Substitutions in a minibinder against a phytocyanin domain

The starting design is a 63-residue minibinder that lays its first and third helices against a phytocyanin domain-containing protein from the Heliantheae alliance. All structures and binding effects described here are computed, and none is an experimental measurement.

Target sequence: MAPFNLKMVVSIAMVASMVFGSSAIQHTVGDASGWVIPDNPNLYADWTSNKIFTVGDSLVFNFPNGTHDVTKVSKDDYVHCHVSNRGSTVRSSPAIFNLNRPGSHFYICSVEGHCAFHQKLAIHVVGG

Starting design: MRKEIEAFLALFERVKASGSPEDVKEFKKLFKKFKKMAKKGKVSPEVWESLVEFHREVEALEQ

Co-folded model of the target and the binder:
């Protein structure tokens, strides 16, 4: 908690205004690990643990084309690795999903077995 | 572990496509390798549960 002075306050306000008023954060899912069947089943849970997702942000899923997909699913489908609605499936990389609503959002790879082996992501989005 | 799981899933798909006794035998051999790893604590309970589910599906295909 650094002390503030007038020059620091003015600079922080200008940066904060630009961030809040003009730009959204793109979160690269898994960072350098990308979107894969993880070696550690906690990879994506750990990835989310130090992040804040806000309405207006987006998720970017990187994977070699033809190897995976990204399907936005309900909580129940996420838990059971089922796909009730394939209309939301994105098969090309990078797969980009805008975060337009607050609340819990769930994504899986629908390639057979991939979600069962923990290629899945759950996030919580706070209001913008 | 990813490479081993990818090989397991590829073999599962081959079993579904061919139904051949040879492919089933290869699948069961790979499953036994995972079972030995699980007994040594090298496979998490969550991954083991999924491996068992695929093995049960192959058993169902043998009917």
């Amino acid at each position: 908690m650094a002390p503030f002075n007038l020059k620091m306050v003015v600079s922080i306000a200008m940066v904060a205004s630009m961030v809040f008023g003009s730009s959204a954060i793109q979160h690269t899912v898994g960072d350098a690990s990308g979107w894969v069947i993880p070696d550690n089943p906690n990879l994506y849970a750990d990835w989310t643990s130090n992040k804040i997702f806000t309405v207006g942000d987006s998720l970017v899923f990187n994977f070699p084309n033809g190897t995976h997909d990204v399907t936005k699913v309900s909580k129940d489908d996420y838990v059971h690795c089922h796909v009730s609605n394939r209309g939301s499936t994105v098969r090309s990389s990078p797969a980009i999903f805008n975060l337009n609503r607050p609340g819990s959002h769930f994504y899986i790879c629908s390639v057979e077995g991939h979600c069962a082996f923990h290629q899945k992501l759950a996030i919580h989005v706070v209001g913008g | 572990m990813r490479k081993e799981i990818e090989a397991f899933l590829a073999l599962f798909e081959r079993v579904k496509a061919s139904g051949s006794p040879e492919d089933v035998k290869e699948f069961k051999k790979l499953f036994k390798k995972f079972k030995k790893m699980a007994k040594k604590g090298k496979v998490s309970p969550e991954v083991w549960e999924s491996l068992v589910e695929f093995h049960r599906e192959v058993e169902a295909l043998e009917q």

The binder's Ile5, Leu9, Val47, Ser50, Leu51 and Phe54 gather around target Phe117, while its Met1 and Arg2 make backbone hydrogen bonds to target Asp39. Target Glu112 has mixed company from the binder: Phe12 rests against it, Lys16 forms a salt bridge with it, and Glu13 and Glu57 bring like charges close.

1. What does p.Leu9Phe + p.Glu13Asp do to the starting design? Predicted binding is weaker. Leu9 lies against target Gly113 and Phe117, and Glu13 sits near target Glu112, but the variant cannot be placed reliably. A ring may be too bulky at position 9, and aspartate keeps the negative charge, though neither effect is isolated. The starting design remains the current lead.

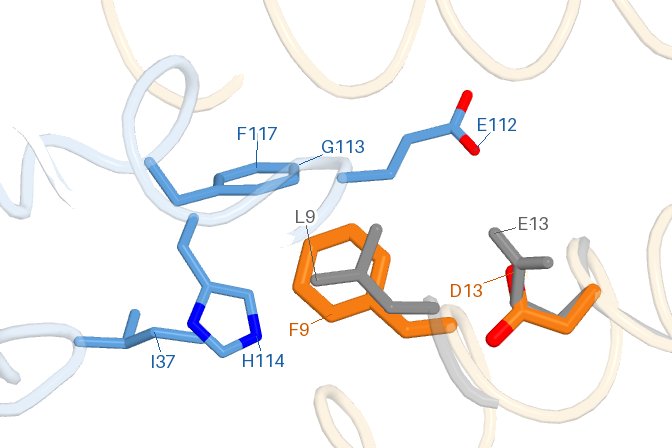
p.Leu9Phe + p.Glu13Asp overlaid on the earlier pose, with old side chains gray, new ones orange, and target residues, including Glu112, Gly113 and Phe117, blue. The close-ups each come from a single predicted structure, whose polar contacts are dashed; the description keeps to bonds found in a majority of the models.

2. How does p.Phe54His fare? Predicted affinity decreases. Phe54 covers target Gly113 and Phe117, whereas the histidine design has no dependable placement. The smaller, more polar ring is probably a poorer partner for this nonpolar patch, and phenylalanine stays.

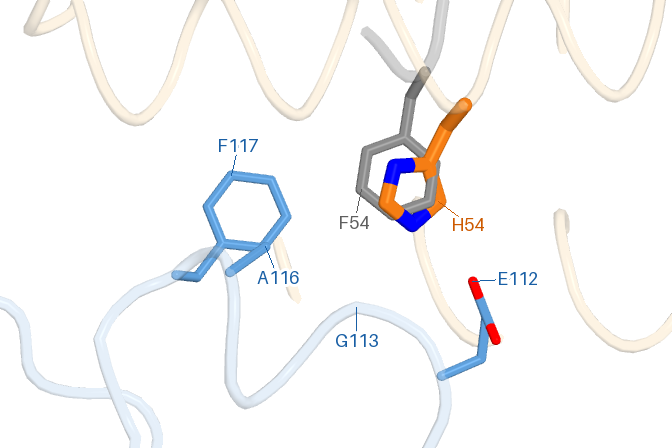
p.Phe54His beside target Glu112, Gly113, Ala116 and Phe117.

3. What follows from p.Ile5Leu + p.Leu9Met? The modelled interaction gets weaker, and both are dropped. Ile5 spans target Ile37 and Phe117, and Leu9 meets that same ring; the new contacts are uncertain. Both replacements are hydrophobic, which suggests that shape matters at one or both positions.

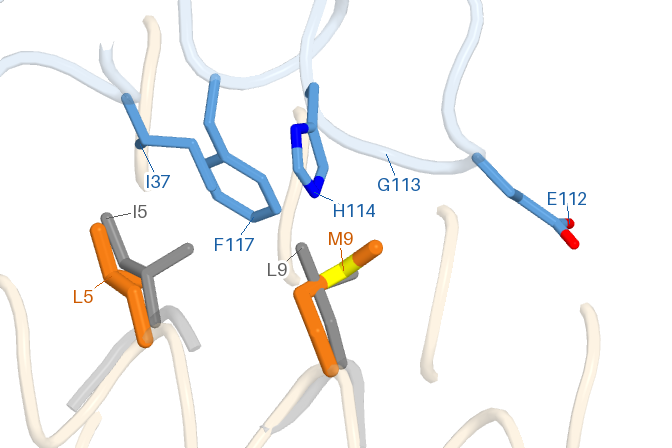
p.Ile5Leu + p.Leu9Met overlaid on the earlier pose, near target Ile37, Gly113 and Phe117.

4. What about p.Ser50Thr? Predicted affinity increases, making this the current lead. Threonine keeps serine's contact with target Ala116 and Phe117, although the hydrogen bond to the Ala116 backbone is absent in this model. Its extra methyl group may fill the space better. Elsewhere, binder Arg2 gains a salt bridge to target Asp39 and binder Glu46 leaves target His118, so the cause need not be local.

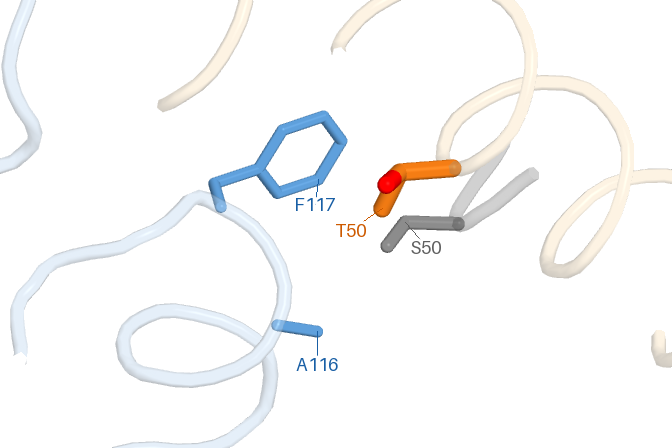
p.Ser50Thr beside target Ala116 and Phe117.

5. Where does p.Arg2Tyr + p.Phe12Lys + p.Thr50Tyr take us? Predicted binding is far weaker. In the current lead, Arg2 touches target Val36, hydrogen-bonds to the Ile37 backbone and pairs with Asp39; binder Phe12 meets target Glu112, and Thr50 meets target Ala116 and Phe117. The variant has no reliable arrangement and is discarded. Lost charge at position 2 and crowding at position 50 are both plausible causes.

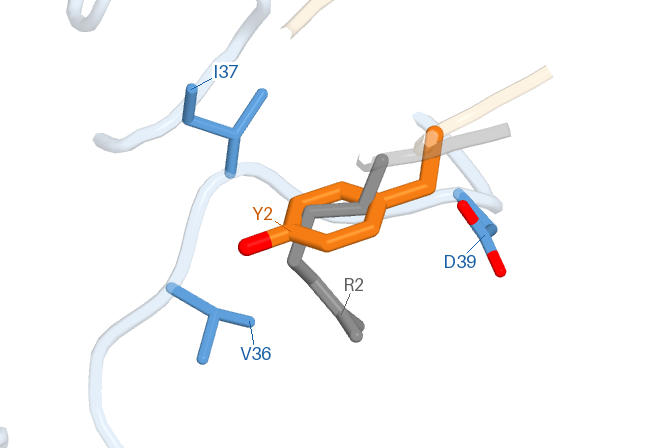
p.Arg2Tyr beside target Val36, Ile37 and Asp39.

6. What happens with p.Phe54Tyr? The modelled interaction gets stronger, and tyrosine is carried forward. Phenylalanine touches target Gly113, Ala116 and Phe117; tyrosine keeps the Phe117 contact and adds a hydrogen bond to target Glu112. A ring tipped with a hydroxyl seems to suit this boundary between nonpolar and charged surface. The gain comes even though binder Arg2 and Lys16 lose their salt bridges.

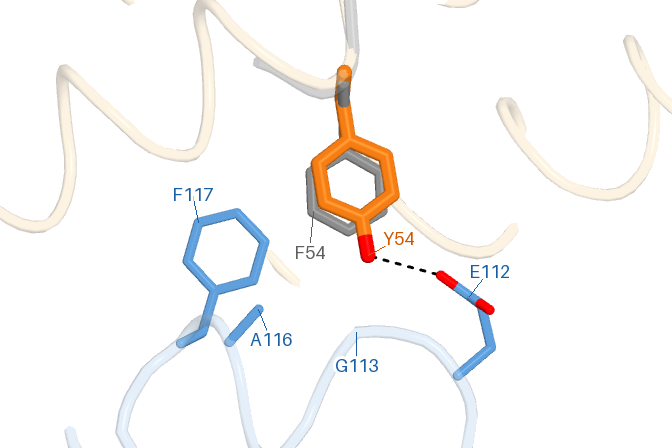
p.Phe54Tyr beside target Glu112, Gly113, Ala116 and Phe117.

7. How does p.Met1Leu + p.Tyr54His compare? Predicted affinity decreases sharply, so the current lead stands. Met1 bonds to target Asp39 through its backbone, which leucine could also do in principle, but the variant's placement is unresolved. Suspicion falls on histidine, which is already unfavorable alone and may be too short to reproduce tyrosine's contacts with target Glu112 and Phe117.

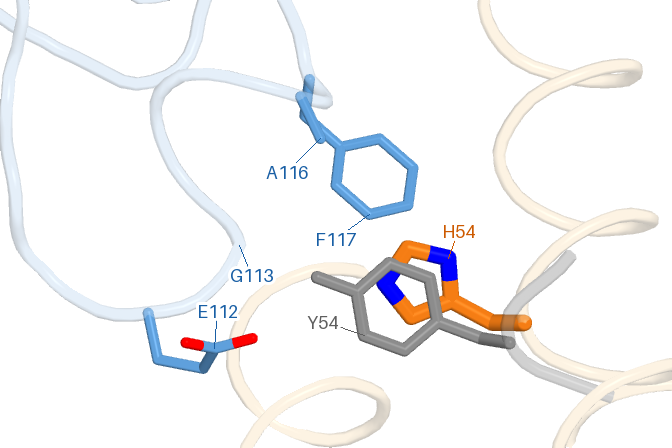
p.Tyr54His beside target Glu112, Gly113, Ala116 and Phe117.

8. What comes of p.Phe12Tyr + p.Ser20Asn? Predicted binding is stronger, and both join the current lead. Phe12 by now only grazes target Glu112, whereas Tyr12 settles against it. Position 20, in a binder loop, makes no lasting contact before or after. The more polar ring may suit the acidic neighbor, but a contribution from Asn20 cannot be excluded.

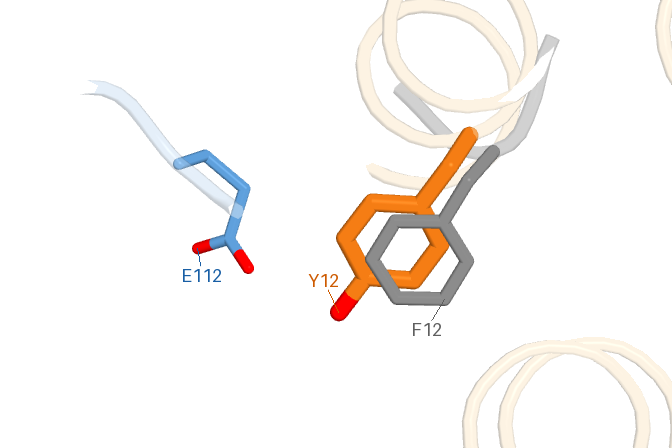
p.Phe12Tyr beside target Glu112.

9. And p.Ser44Ala + p.Glu57Asp? Predicted affinity increases, and the pair is kept. Ser44 merely brushes target Pro41; Ala44 rests against it, and binder Glu46 now reaches it too. A methyl group is a plausible match for proline's nonpolar ring. Position 57 has no persistent contact in either design, and its share is unknown.

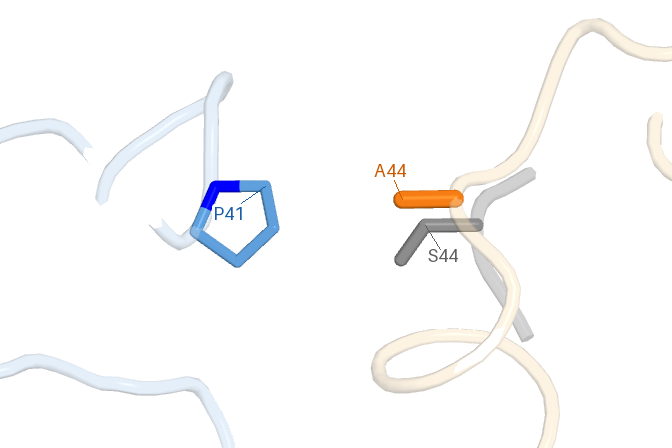
p.Ser44Ala beside target Pro41.

10. What would you expect from p.Arg2Phe? The modelled interaction gets much weaker, and arginine stays. Both residues lie against target Val36 and Ile37 and make the backbone hydrogen bond to Asp39, so local contacts do not explain the drop. Farther away, binder Glu46 loses target His118 and Thr50 loses its bond to the target Ala116 backbone, contacts that the current lead has regained. Arginine's charge may help orient the binder even without a steady salt bridge.

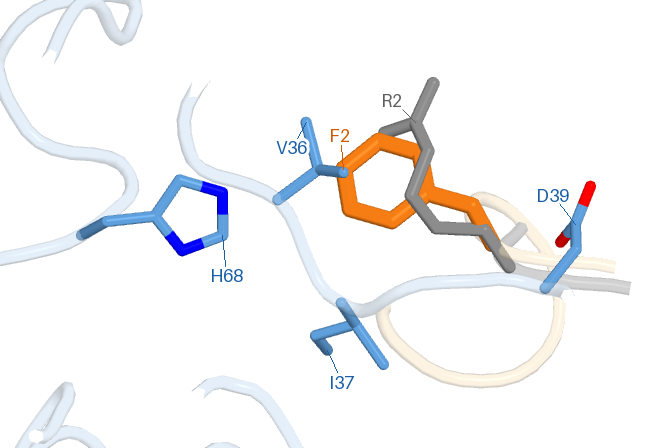
p.Arg2Phe with target Val36, Ile37, Asp39 and His68.

11. How does the interface respond to p.Arg2Val + p.Val47Phe? Predicted binding is much weaker, and neither is retained. Arg2 lines target Val36 and Ile37, while Val47 fits against target Pro41 and Phe117; where their replacements sit is unclear. Losing arginine's reach and charge may hurt, as may forcing a ring into valine's space.

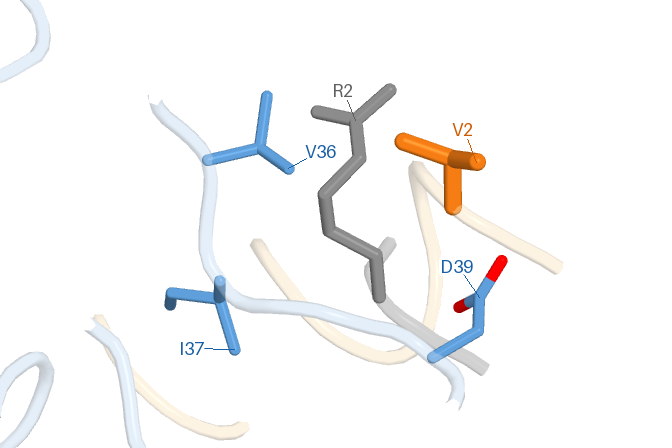
p.Arg2Val overlaid on the earlier pose, near target Val36, Ile37 and Asp39.

12. What is the effect of p.Leu9Met + p.Tyr54Ile? Predicted affinity decreases steeply, leaving the current lead unchanged. Leu9 and Tyr54 both touch target Phe117, and the variant yields no trustworthy complex. Isoleucine has neither a ring nor a hydroxyl for target Glu112, and flexible methionine may fit less snugly than leucine. Either could contribute.

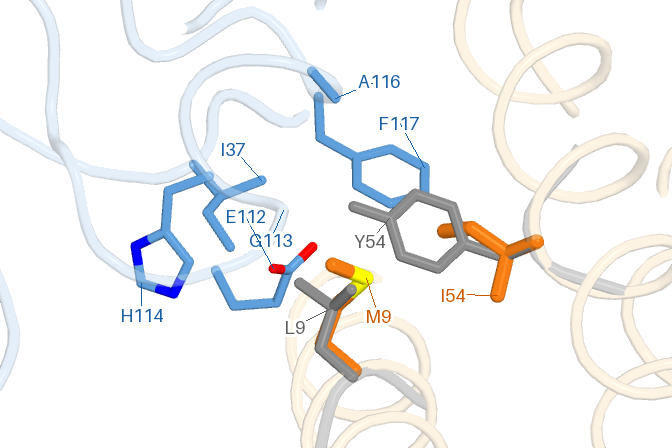
p.Leu9Met + p.Tyr54Ile overlaid on the earlier pose, near target Glu112, Gly113 and Phe117.

13. What do we get from p.Glu4Leu + p.Glu13Lys + p.Glu53Ala? The modelled interaction gets stronger, and this design becomes the current lead. Glu13 presses a negative charge against target Glu112, whereas Lys13 has no settled contact, so relief of repulsion is likelier than a new attraction. Positions 4 and 53 hold no regular contact before or after, though they also shed negative charge and may share the credit. Binder Phe8 now reaches target Phe117, while Arg2 leaves target Val36.

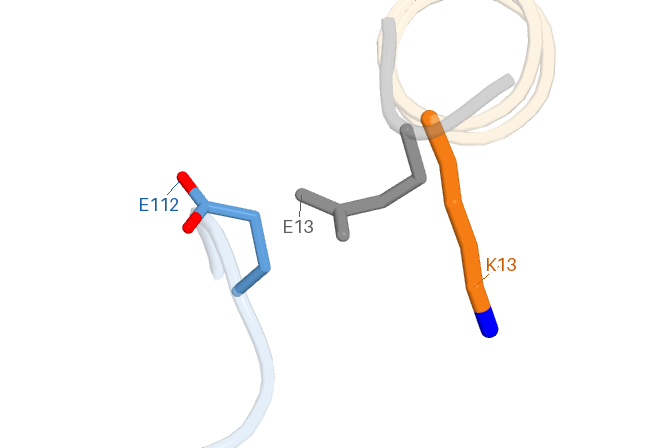
p.Glu13Lys with target Glu112.

14. How does p.Leu51Phe turn out? Predicted binding is weaker, so leucine remains. Either side chain touches target Phe117, but with phenylalanine the binder sits differently on the target. The larger ring may fit only by shifting the rest of the interface.

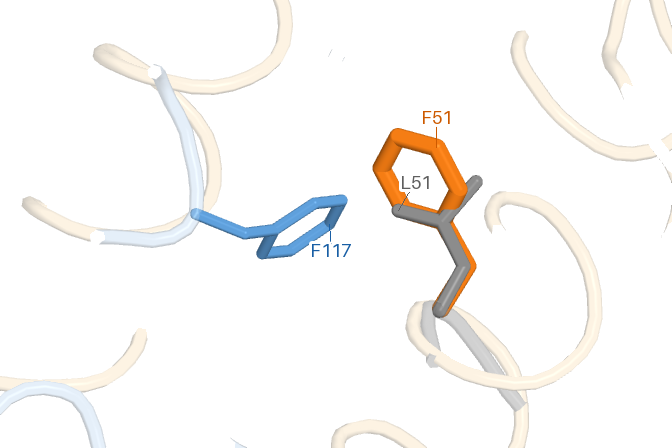
p.Leu51Phe beside target Phe117, with the old binder overlaid on the new pose.

15. What of p.Tyr12Arg + p.Thr50Ser + p.Tyr54His? Predicted affinity decreases greatly, and the design is set aside. In the current lead, Tyr12 leans on target Glu112, Thr50 bonds to the target Ala116 backbone, and Tyr54 bonds to target Glu112 and the Gly113 backbone. The variant's contacts cannot be assigned. Arginine could in principle pair with glutamate, but any such benefit fails to rescue this combination.

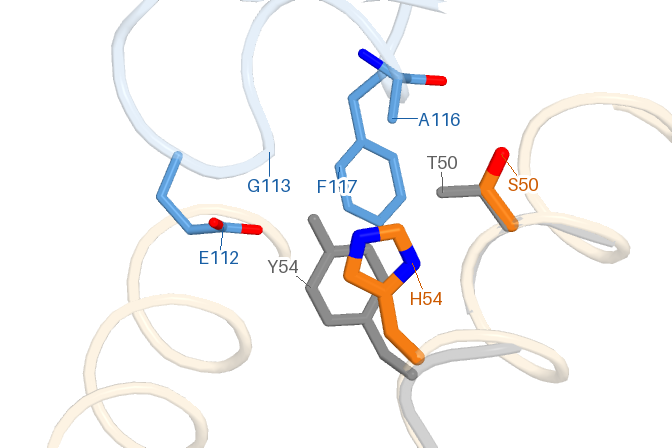
p.Thr50Ser + p.Tyr54His overlaid on the earlier pose, near target Glu112, Gly113, Ala116 and Phe117.

16. Which way does p.Leu9His + p.Tyr12Ala go? The modelled interaction gets far weaker, and neither is adopted. No convincing placement emerges. Histidine brings polarity where Leu9 meets target Gly113 and Phe117, and alanine removes the ring lying against target Glu112, so both may erode the first helix's fit.

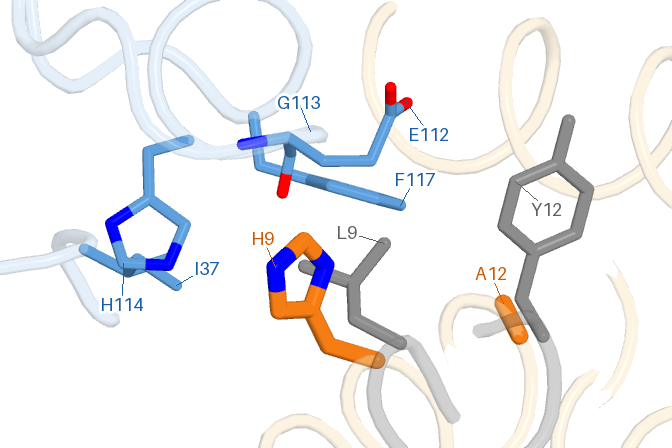
p.Leu9His + p.Tyr12Ala overlaid on the earlier pose, near target Glu112, Gly113 and Phe117.

17. What results from p.Met1Leu + p.Thr50Ser + p.Tyr54His? Predicted binding is far weaker, and the current lead holds. The complex is too uncertain to show whether the bonds from Met1, Thr50 and Tyr54 to target Asp39, Ala116 and Glu112, respectively, survive. Every design with His54 loses ground, which implicates it here, although removing threonine's methyl may add to the cost.

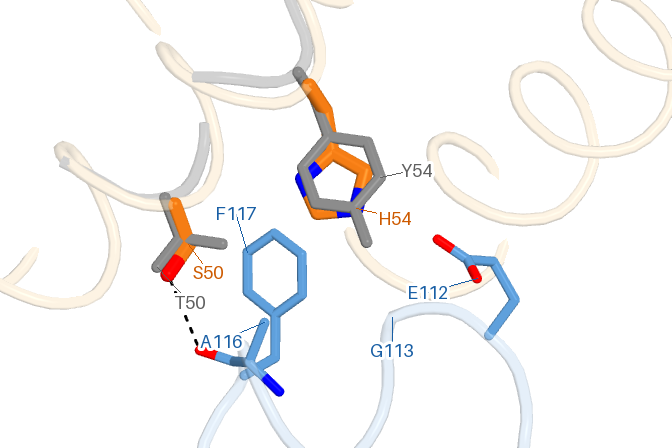
p.Thr50Ser + p.Tyr54His beside target Glu112, Gly113, Ala116 and Phe117.

18. How does p.Ile5Thr + p.Glu6Phe + p.Tyr54Lys perform? Predicted affinity decreases by a wide margin, and none is kept. Ile5 touches target Ile37 and Phe117, Glu6 only skims target Ile37, and Tyr54 links target Glu112, Gly113 and Phe117. The new arrangement is undetermined, but threonine and lysine probably strip nonpolar cover from target Phe117. The role of binder Phe6 is unclear.

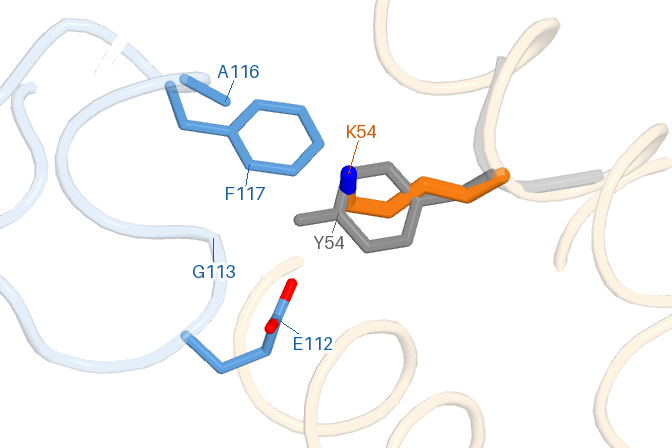
p.Tyr54Lys overlaid on the earlier pose, near target Glu112, Gly113, Ala116 and Phe117.

The best design overall is design 13, with a confidently modelled interface and far stronger predicted binding than the start. It carries p.Glu4Leu + p.Phe12Tyr + p.Glu13Lys + p.Ser20Asn + p.Ser44Ala + p.Ser50Thr + p.Glu53Ala + p.Phe54Tyr + p.Glu57Asp.

Final design: MRKLIEAFLALYKRVKASGNPEDVKEFKKLFKKFKKMAKKGKVAPEVWETLVAYHRDVEALEQ

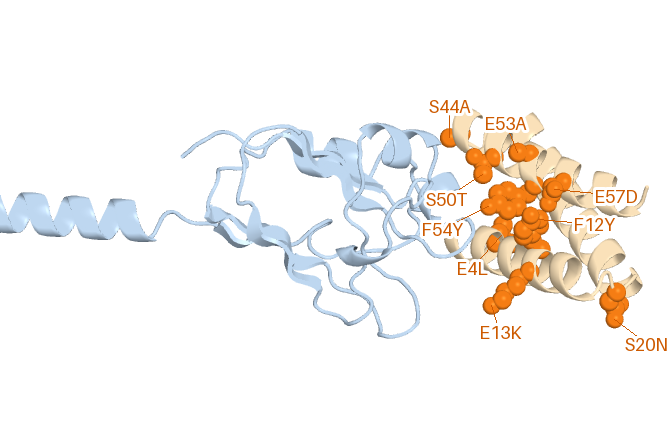
The whole final complex, with the target pale blue, the binder pale orange, and side chains that differ from the start as orange spheres.

So what does this target want from a binder? The predictions favor a closely fitted hydrophobic cup around target Phe117, built from the binder's aliphatic Ile5, Leu9, Val47 and Leu51, with Phe8 alongside. The best-supported choices are threonine at position 50, compact and able to bond to the target Ala116 backbone, and tyrosine at position 54, which offers a ring to target Phe117 and hydrogen bonds to Glu112 and Gly113. Arginine is favored at position 2, beside target Ile37 and Asp39. Combined substitutions point more tentatively to alanine at position 44 against target Pro41, and to tyrosine at 12 and a nonacidic residue at 13 near target Glu112. The predictions argue against replacing Arg2 with a hydrophobic residue, exchanging Tyr54 for histidine or a nonaromatic side chain, and making the cup's aliphatic residues bulkier, more polar or differently shaped.